# Tuning a minibinder against a DNA-packaging protein

The target is a DNA-packaging protein, or possibly one domain of it. Its binding site lies mainly at the C-terminus, where a helix gives way to a loop. Every structure and outcome here is predicted, and none rests on a binding measurement.

Target sequence: MAETSNIDKIIADLGANYKDDKEVLSEILEEVSSIASDISNRQKEDIKLFPYIKKATKAIYLSRGAEGLTNRNEGSISTSFEDIIEKLRNDIIKSGLRRIK

Starting binder, 94 residues: SNPNSPQTLKDKKEFLEYLDEIIKYVKENDLDKAREILEKVKKQAKGTKYKRLKEIQLHIIQSLSAYIKGGNPTEEERENQVELRNQAKSLVLQ

Co-folded model of the target and the binder:
Amino acid sequence: MAETSNIDKIIADLGANYKDDKEVLSEILEEVSSIASDISNRQKEDIKLFPYIKKATKAIYLSRGAEGLTNRNEGSISTSFEDIIEKLRNDIIKSGLRRIK
Amino acid sequence: SNPNSPQTLKDKKEFLEYLDEIIKYVKENDLDKAREILEKVKKQAKGTKYKRLKEIQLHIIQSLSAYIKGGNPTEEERENQVELRNQAKSLVLQ
């Protein structure tokens, strides 16, 4: 069975057009993984966390790209890093994944 | 605070019964009944003097509140919530 890394799973989900951004995505992934670990009191490698880590990683990456492309022409509702992390926190708590310390 | 005072043992027993009810209603996906128990746990937590027990109660209150407000829980979310309540029971019995 081939081992597919978490970064490769994220790139597959985003599509081939994002393959060249692997380094940026990996940096975001590591930061989000550490944050999710802290929120949940789980190891960052816990497989149950990955769906939430992936969603937040993608959101942060795409939000940064959208800001660069559209700020001047479309008016924007900026999705800040802090807003995405708050949603991650709420999703982890709602899902029952935050362990009691 | 005294983990073995008569009042704390009574509080632990009551909370363990609430956790059993929460587990039941989460498995049945009965959010209205789960909300009723949440309100009882909130009331109990206001009067709970033993700090560790209160910390566990507050954690359960926050998690259950978020679960109920989210609505439409998935099967995995229900299983995770049951596991969390089982962890809480284990910590109370320590």

The binder's helices 3 and 4 face the target's helical I93, K94 and S95 and its tail, G96 to K101. Each trial changes the template, meaning the best design so far.

## Trial 1: Q62E + N80G

Binder Q62 (helix 3) rests against target I93 and hydrogen-bonds to target R98. Binder N80 (helix 4) bonds to the target's S95 backbone and touches G96 and L97. Predicted affinity improves over the start, and this variant becomes the template.

E62 keeps the I93 contact and forms salt bridges with target R89 and R98, while G80 gives up most of its contact. Binder S63 also gains a bond to the target's I93 backbone. Charge pairing is a plausible cause, though neither change is tested alone.

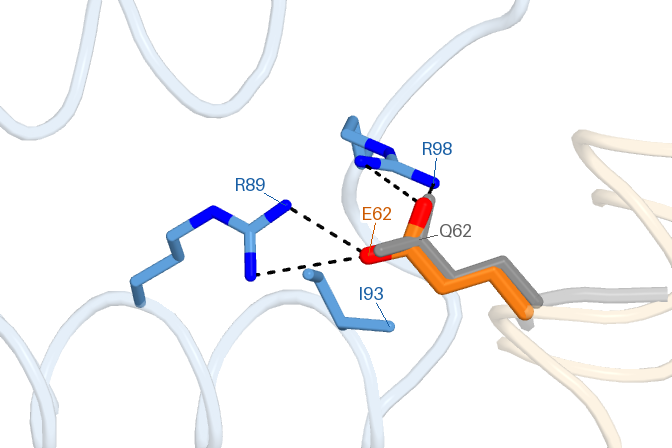
Q62E near target R89, I93 and R98, with the old side chain gray, the new one orange and target residues blue. The close-ups each come from a single predicted structure, whose polar contacts are dashed; only those that persist from model to model count as bonds in the text.

## Trial 2: Y67L + G70A

Binder Y67 and G70, both in helix 3, only graze target K94. The variant is predicted to bind about as well, so the template stays.

A70 now leans on K94, while L67 remains marginal. An extra methyl group here apparently adds little.

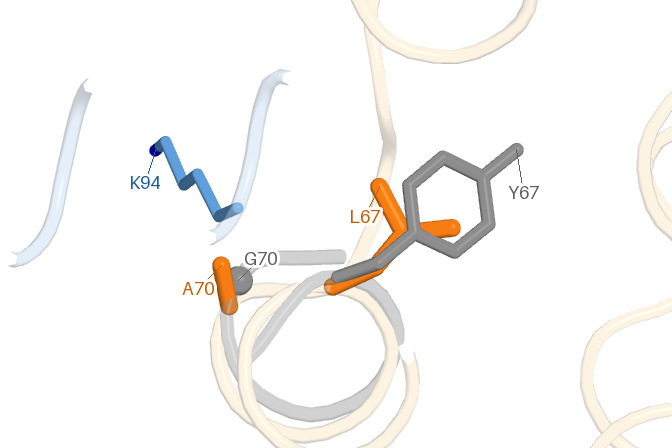
G70A and Y67L beside target K94.

## Trial 3: E62S + A66G + G71Q

Binder E62 pairs with the target's arginines, A66 (helix 3) sits against target I93 and K94, and loop residue G71 brushes K94. In a word, the prediction is worse, and the changes are dropped.

S62 offers only a hydrogen bond to R98, and G66 loses most of its packing. New backbone bonds from binder positions 70 and 71 to K94 seem not to repay the lost charge and nonpolar contact.

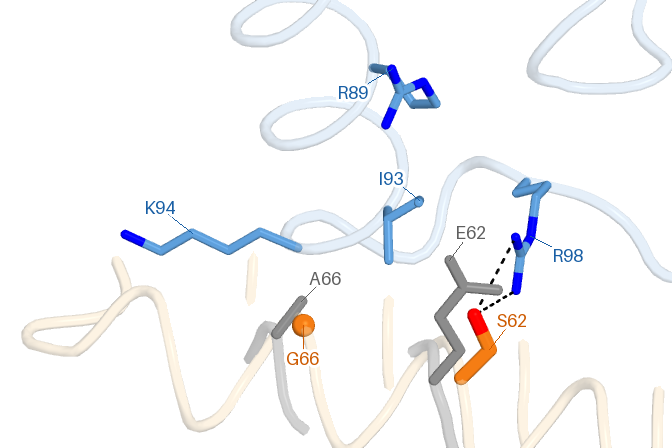
E62S and A66G with target R89, I93, K94 and R98.

## Trial 4: E28K + I37V + Y67L

Binder E28 (helix 1) and I37 (helix 2) have no lasting target contact, and Y67 skims target K94. With these changes applied, modelled binding should persist unchanged. The template stays.

K28 and V37 remain off the interface. L67 now settles against K94, without evident benefit.

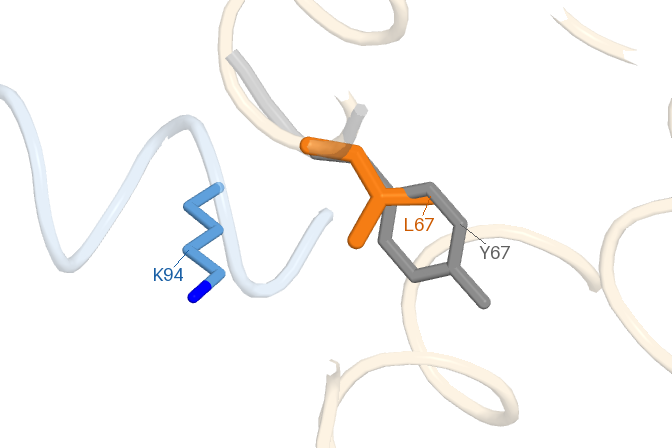
Y67L beside target K94.

## Trial 5: H59Y + E77N + Q87W

Binder H59 (helix 3) bonds to the target's R98 backbone and touches R98 and I100. In helix 4, E77 forms a salt bridge with target K94 and touches S95, while Q87 lies against target R99 and I100 and bonds to the I100 backbone. The predicted association deteriorates sharply, and the variant is discarded.

Y59 adds contact with R99, and N77 trades the salt bridge for a hydrogen bond to S95. W87 loses the backbone bond, and binder Q81 and L84 slip off target G96 and I100. The larger rings may crowd the tail out of position.

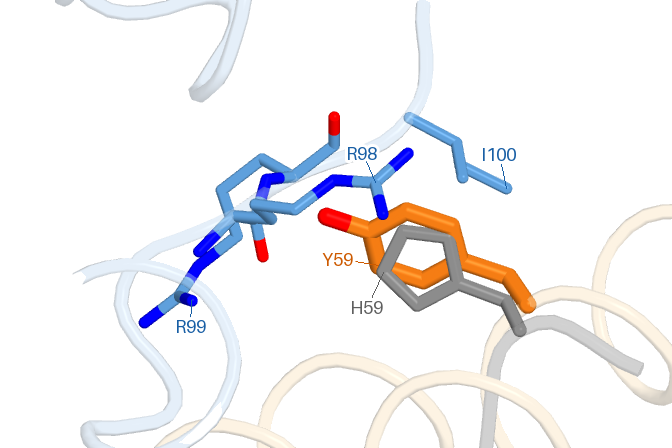
H59Y with target R98, R99 and I100.

## Trial 6: H59D + Y67D + L91V

Binder H59 holds the target's tail, Y67 grazes target K94, and L91 (helix 4) touches target I100. If we introduce these changes, we see far looser predicted binding, so we keep the template.

No reliable bound arrangement emerges, leaving no contacts to inspect. Shortening residues 59 and 91 may strip the cover from I100, a loss that negative charge near a basic target would not necessarily offset.

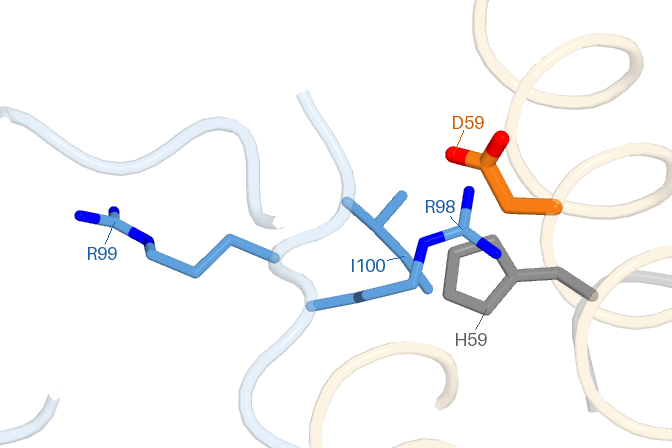
H59D with target R98, R99 and I100.

## Trial 7: R52W + S63P

In binder helix 3, R52 bonds to the backbone of target K101, and S63 to that of target I93. Predicted affinity falls far below the template's, and both changes are dropped.

The binder's placement becomes uncertain. Proline lacks a backbone NH and may disrupt the helix, while tryptophan is a poor substitute for arginine's long, flexible hydrogen-bond donor.

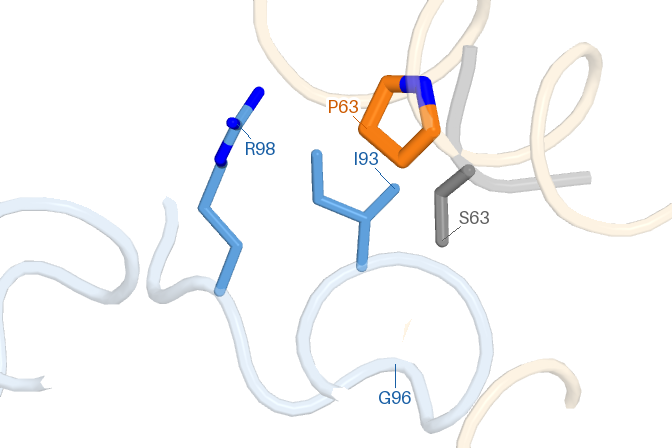
S63P with target I93, G96 and R98.

## Trial 8: R52I + S63R + G80L

Binder R52 and S63 make those same backbone bonds, and G80 lies lightly against target S95 and G96. This variant is predicted to bind far worse and is set aside.

Again no dependable complex forms in the model. Isoleucine's side chain cannot hydrogen-bond, and bulk at 63 or 80 may obstruct the target's backbone.

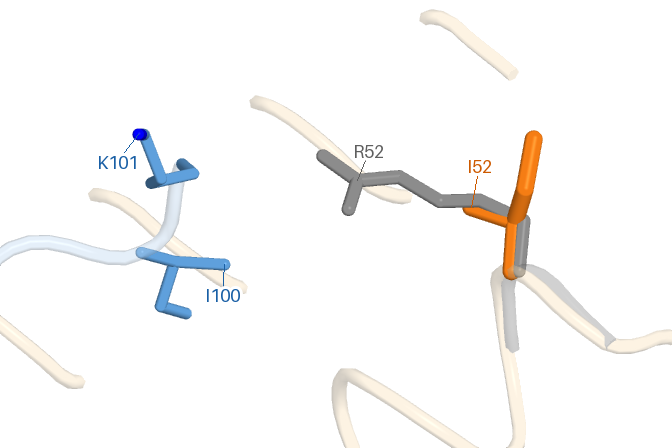
R52I near target I100 and K101, with the variant laid onto the earlier design's pose.

## Trial 9: E77Q + N86D

In binder helix 4, E77 pairs with target K94 and touches S95, while N86 makes no regular target contact. The predicted effect is neutral, and the template stands.

Q77 still touches both residues but loses the salt bridge, which therefore looks dispensable. D86 stays clear of the target, and binder A66 loses contact with target I93.

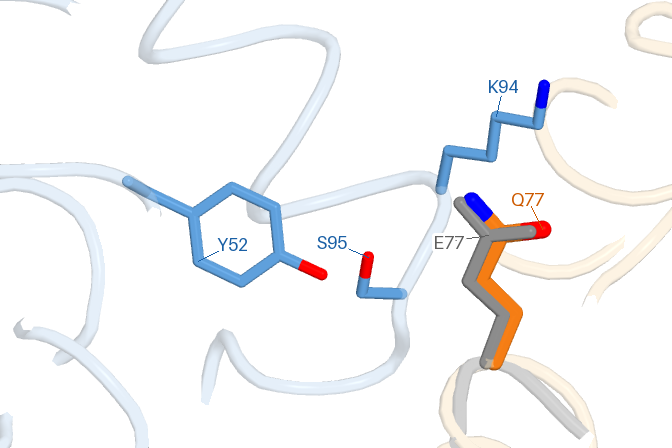
E77Q with target Y52, K94 and S95.

## Trial 10: S63A + G71N

Binder S63 bonds to the target's I93 backbone, and G71 brushes target K94. Predicted binding should stay much the same, so the template remains.

A63 only grazes I93, and N71 has no steady contact. The serine's bond seems optional, and small size may matter more at 63.

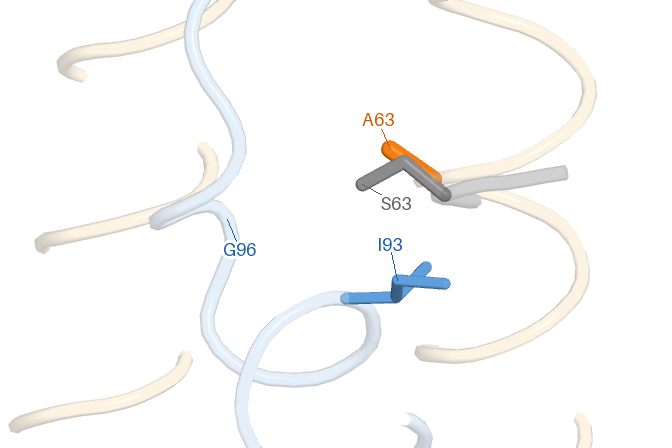
S63A with target I93 and G96.

## Trial 11: L84K + A88L

In binder helix 4, L84 nestles against target I100 and A88 just reaches it. The modelled association deteriorates greatly, and the pair is rejected.

The model finds no trustworthy placement. Lysine probably puts charge where I100 needs a nonpolar neighbor, and leucine at 88 may overfill the space.

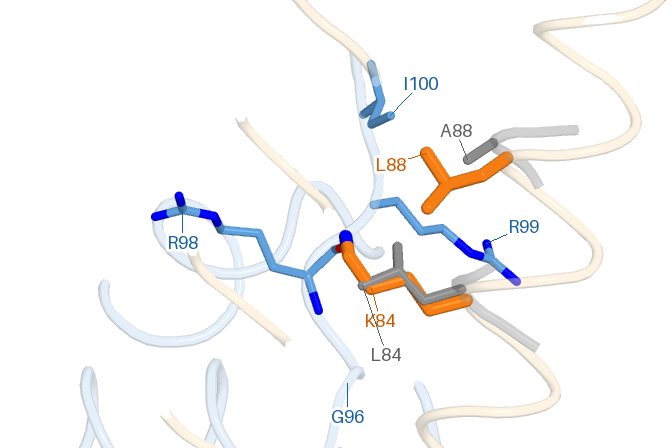
L84K and A88L with target G96, R98, R99 and I100.

## Trial 12: R52K + I60L + E77F

Binder R52 bonds to the target's K101 backbone, I60 (helix 3) skims target I100, and E77 meets target K94 and S95. Introducing these changes gives looser predicted binding, so the template stays.

K52 loses the bond and L60 remains marginal. F77 reaches target Y52 but forms no salt bridge, and binder A66 leaves target I93. Since trial 9 tolerates those last two losses, suspicion falls on R52K, though the aromatic ring may also contribute.

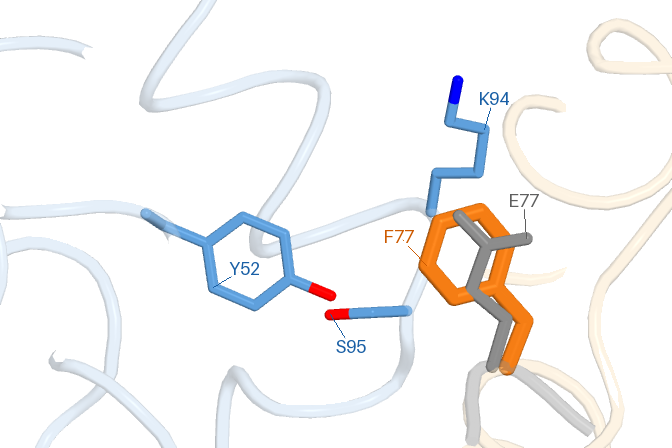
E77F with target Y52, K94 and S95.

## Trial 13: E62R + G80N + L84R

Binder E62 pairs with target R89 and R98, G80 grazes target S95 and G96, and L84 touches target I100. Predicted affinity is greatly diminished, and nothing is carried forward.

No bound arrangement is convincing. N80 merely restores the starting residue, so the likelier causes are R62 repelling the target's arginines and R84 placing charge beside I100.

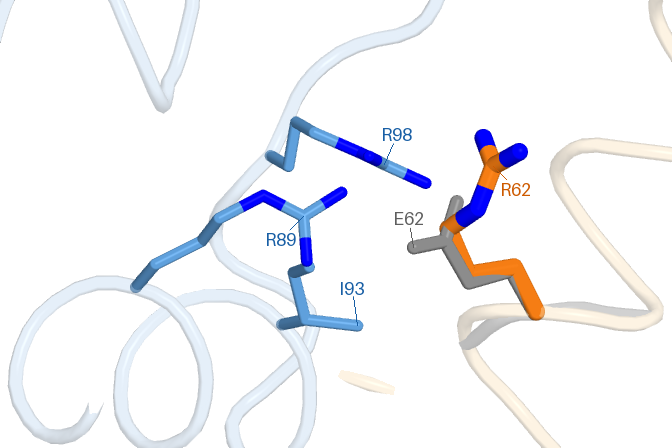
E62R near target R89, I93 and R98, with the variant laid onto the earlier design's pose.

## Trial 14: Y67L + E77Q + R78I

Binder Y67 skims target K94, E77 pairs with it and touches S95, and R78 (helix 4) has no lasting target contact. The variant is predicted to bind better and becomes the template.

L67 rests against K94, Q77 touches only S95, and I78 stays off the interface. Binder A66 and Q81 lose contacts with target I93. These contacts do not explain the gain. Y67L and E77Q both appear in neutral trials, so R78I or the combination may matter, perhaps by removing a positive charge near a basic target.

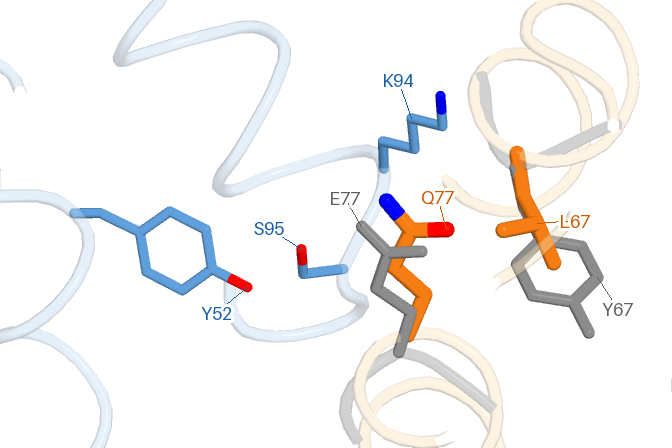
E77Q and Y67L with target Y52, K94 and S95.

## Trial 15: V26L + I37V + E76D

Binder V26 (helix 1) and I37 are off the interface, while E76 (helix 4) brushes target Y52 and S95. The prediction, in a word, is neutral, and the template stays.

L26 and V37 make no steady contact, D76 grazes only S95, and binder Q81 loses touch with target G96. These conservative, peripheral changes seem to matter little.

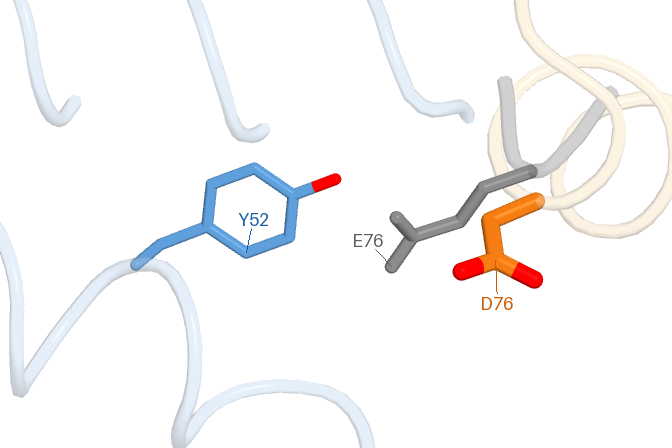
E76D near target Y52.

## Trial 16: V26L + N86D

Neither binder V26 nor N86 engages the target consistently. With both changed, modelled binding should hold steady, and the template is retained.

L26 and D86 also stay clear, which probably explains the tolerance. Binder Q81 again loses its contact with target G96.

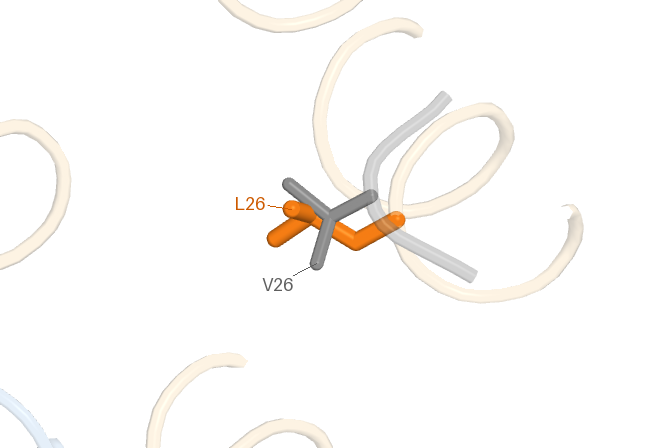
V26L, with no target residue close enough to be drawn.

## The resulting design

The best design comes from trial 14 and carries Q62E + Y67L + E77Q + R78I + N80G. It is predicted to bind far better than the start, with a confidently modelled interface.

Final sequence: SNPNSPQTLKDKKEFLEYLDEIIKYVKENDLDKAREILEKVKKQAKGTKYKRLKEIQLHIIESLSALIKGGNPTEEQIEGQVELRNQAKSLVLQ

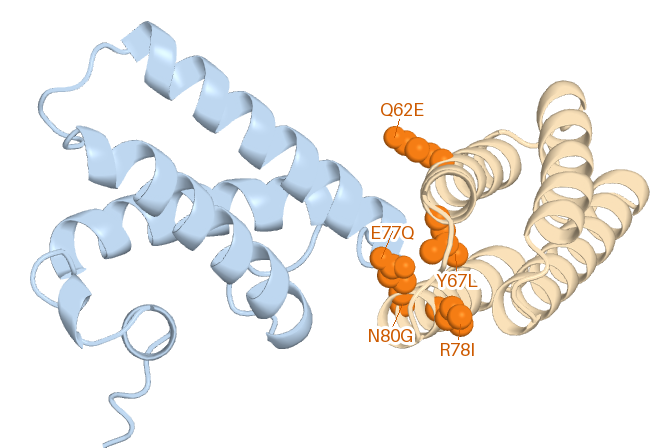
The whole final complex, with the target pale blue, the binder pale orange and side chains that differ from the start as orange spheres.

## What this target wants

The predictions favor a snug, largely nonpolar seat for target I100, built from binder I56, H59, L84 and L91, and an acid at binder 62 facing target R89 and R98. They also favor polar side chains that grip the target's backbone: binder R52 to K101, H59 to R98, Q81 to K94 and Q87 to I100. Binder E83 pairs with target K48 throughout the start and final models, but is untested.

Around target I93 to G96, the models favor small residues at binder 63 and 80, alanine at 66, and leucine at 67 alongside glutamine at 77. A salt bridge to target K94 appears unnecessary.

The predictions argue against positive charge at binder 62 or 84, proline or bulk at 63, large side chains crowding the tail, and replacing R52 or H59. Because changes always come in groups, each single-position lesson remains an inference.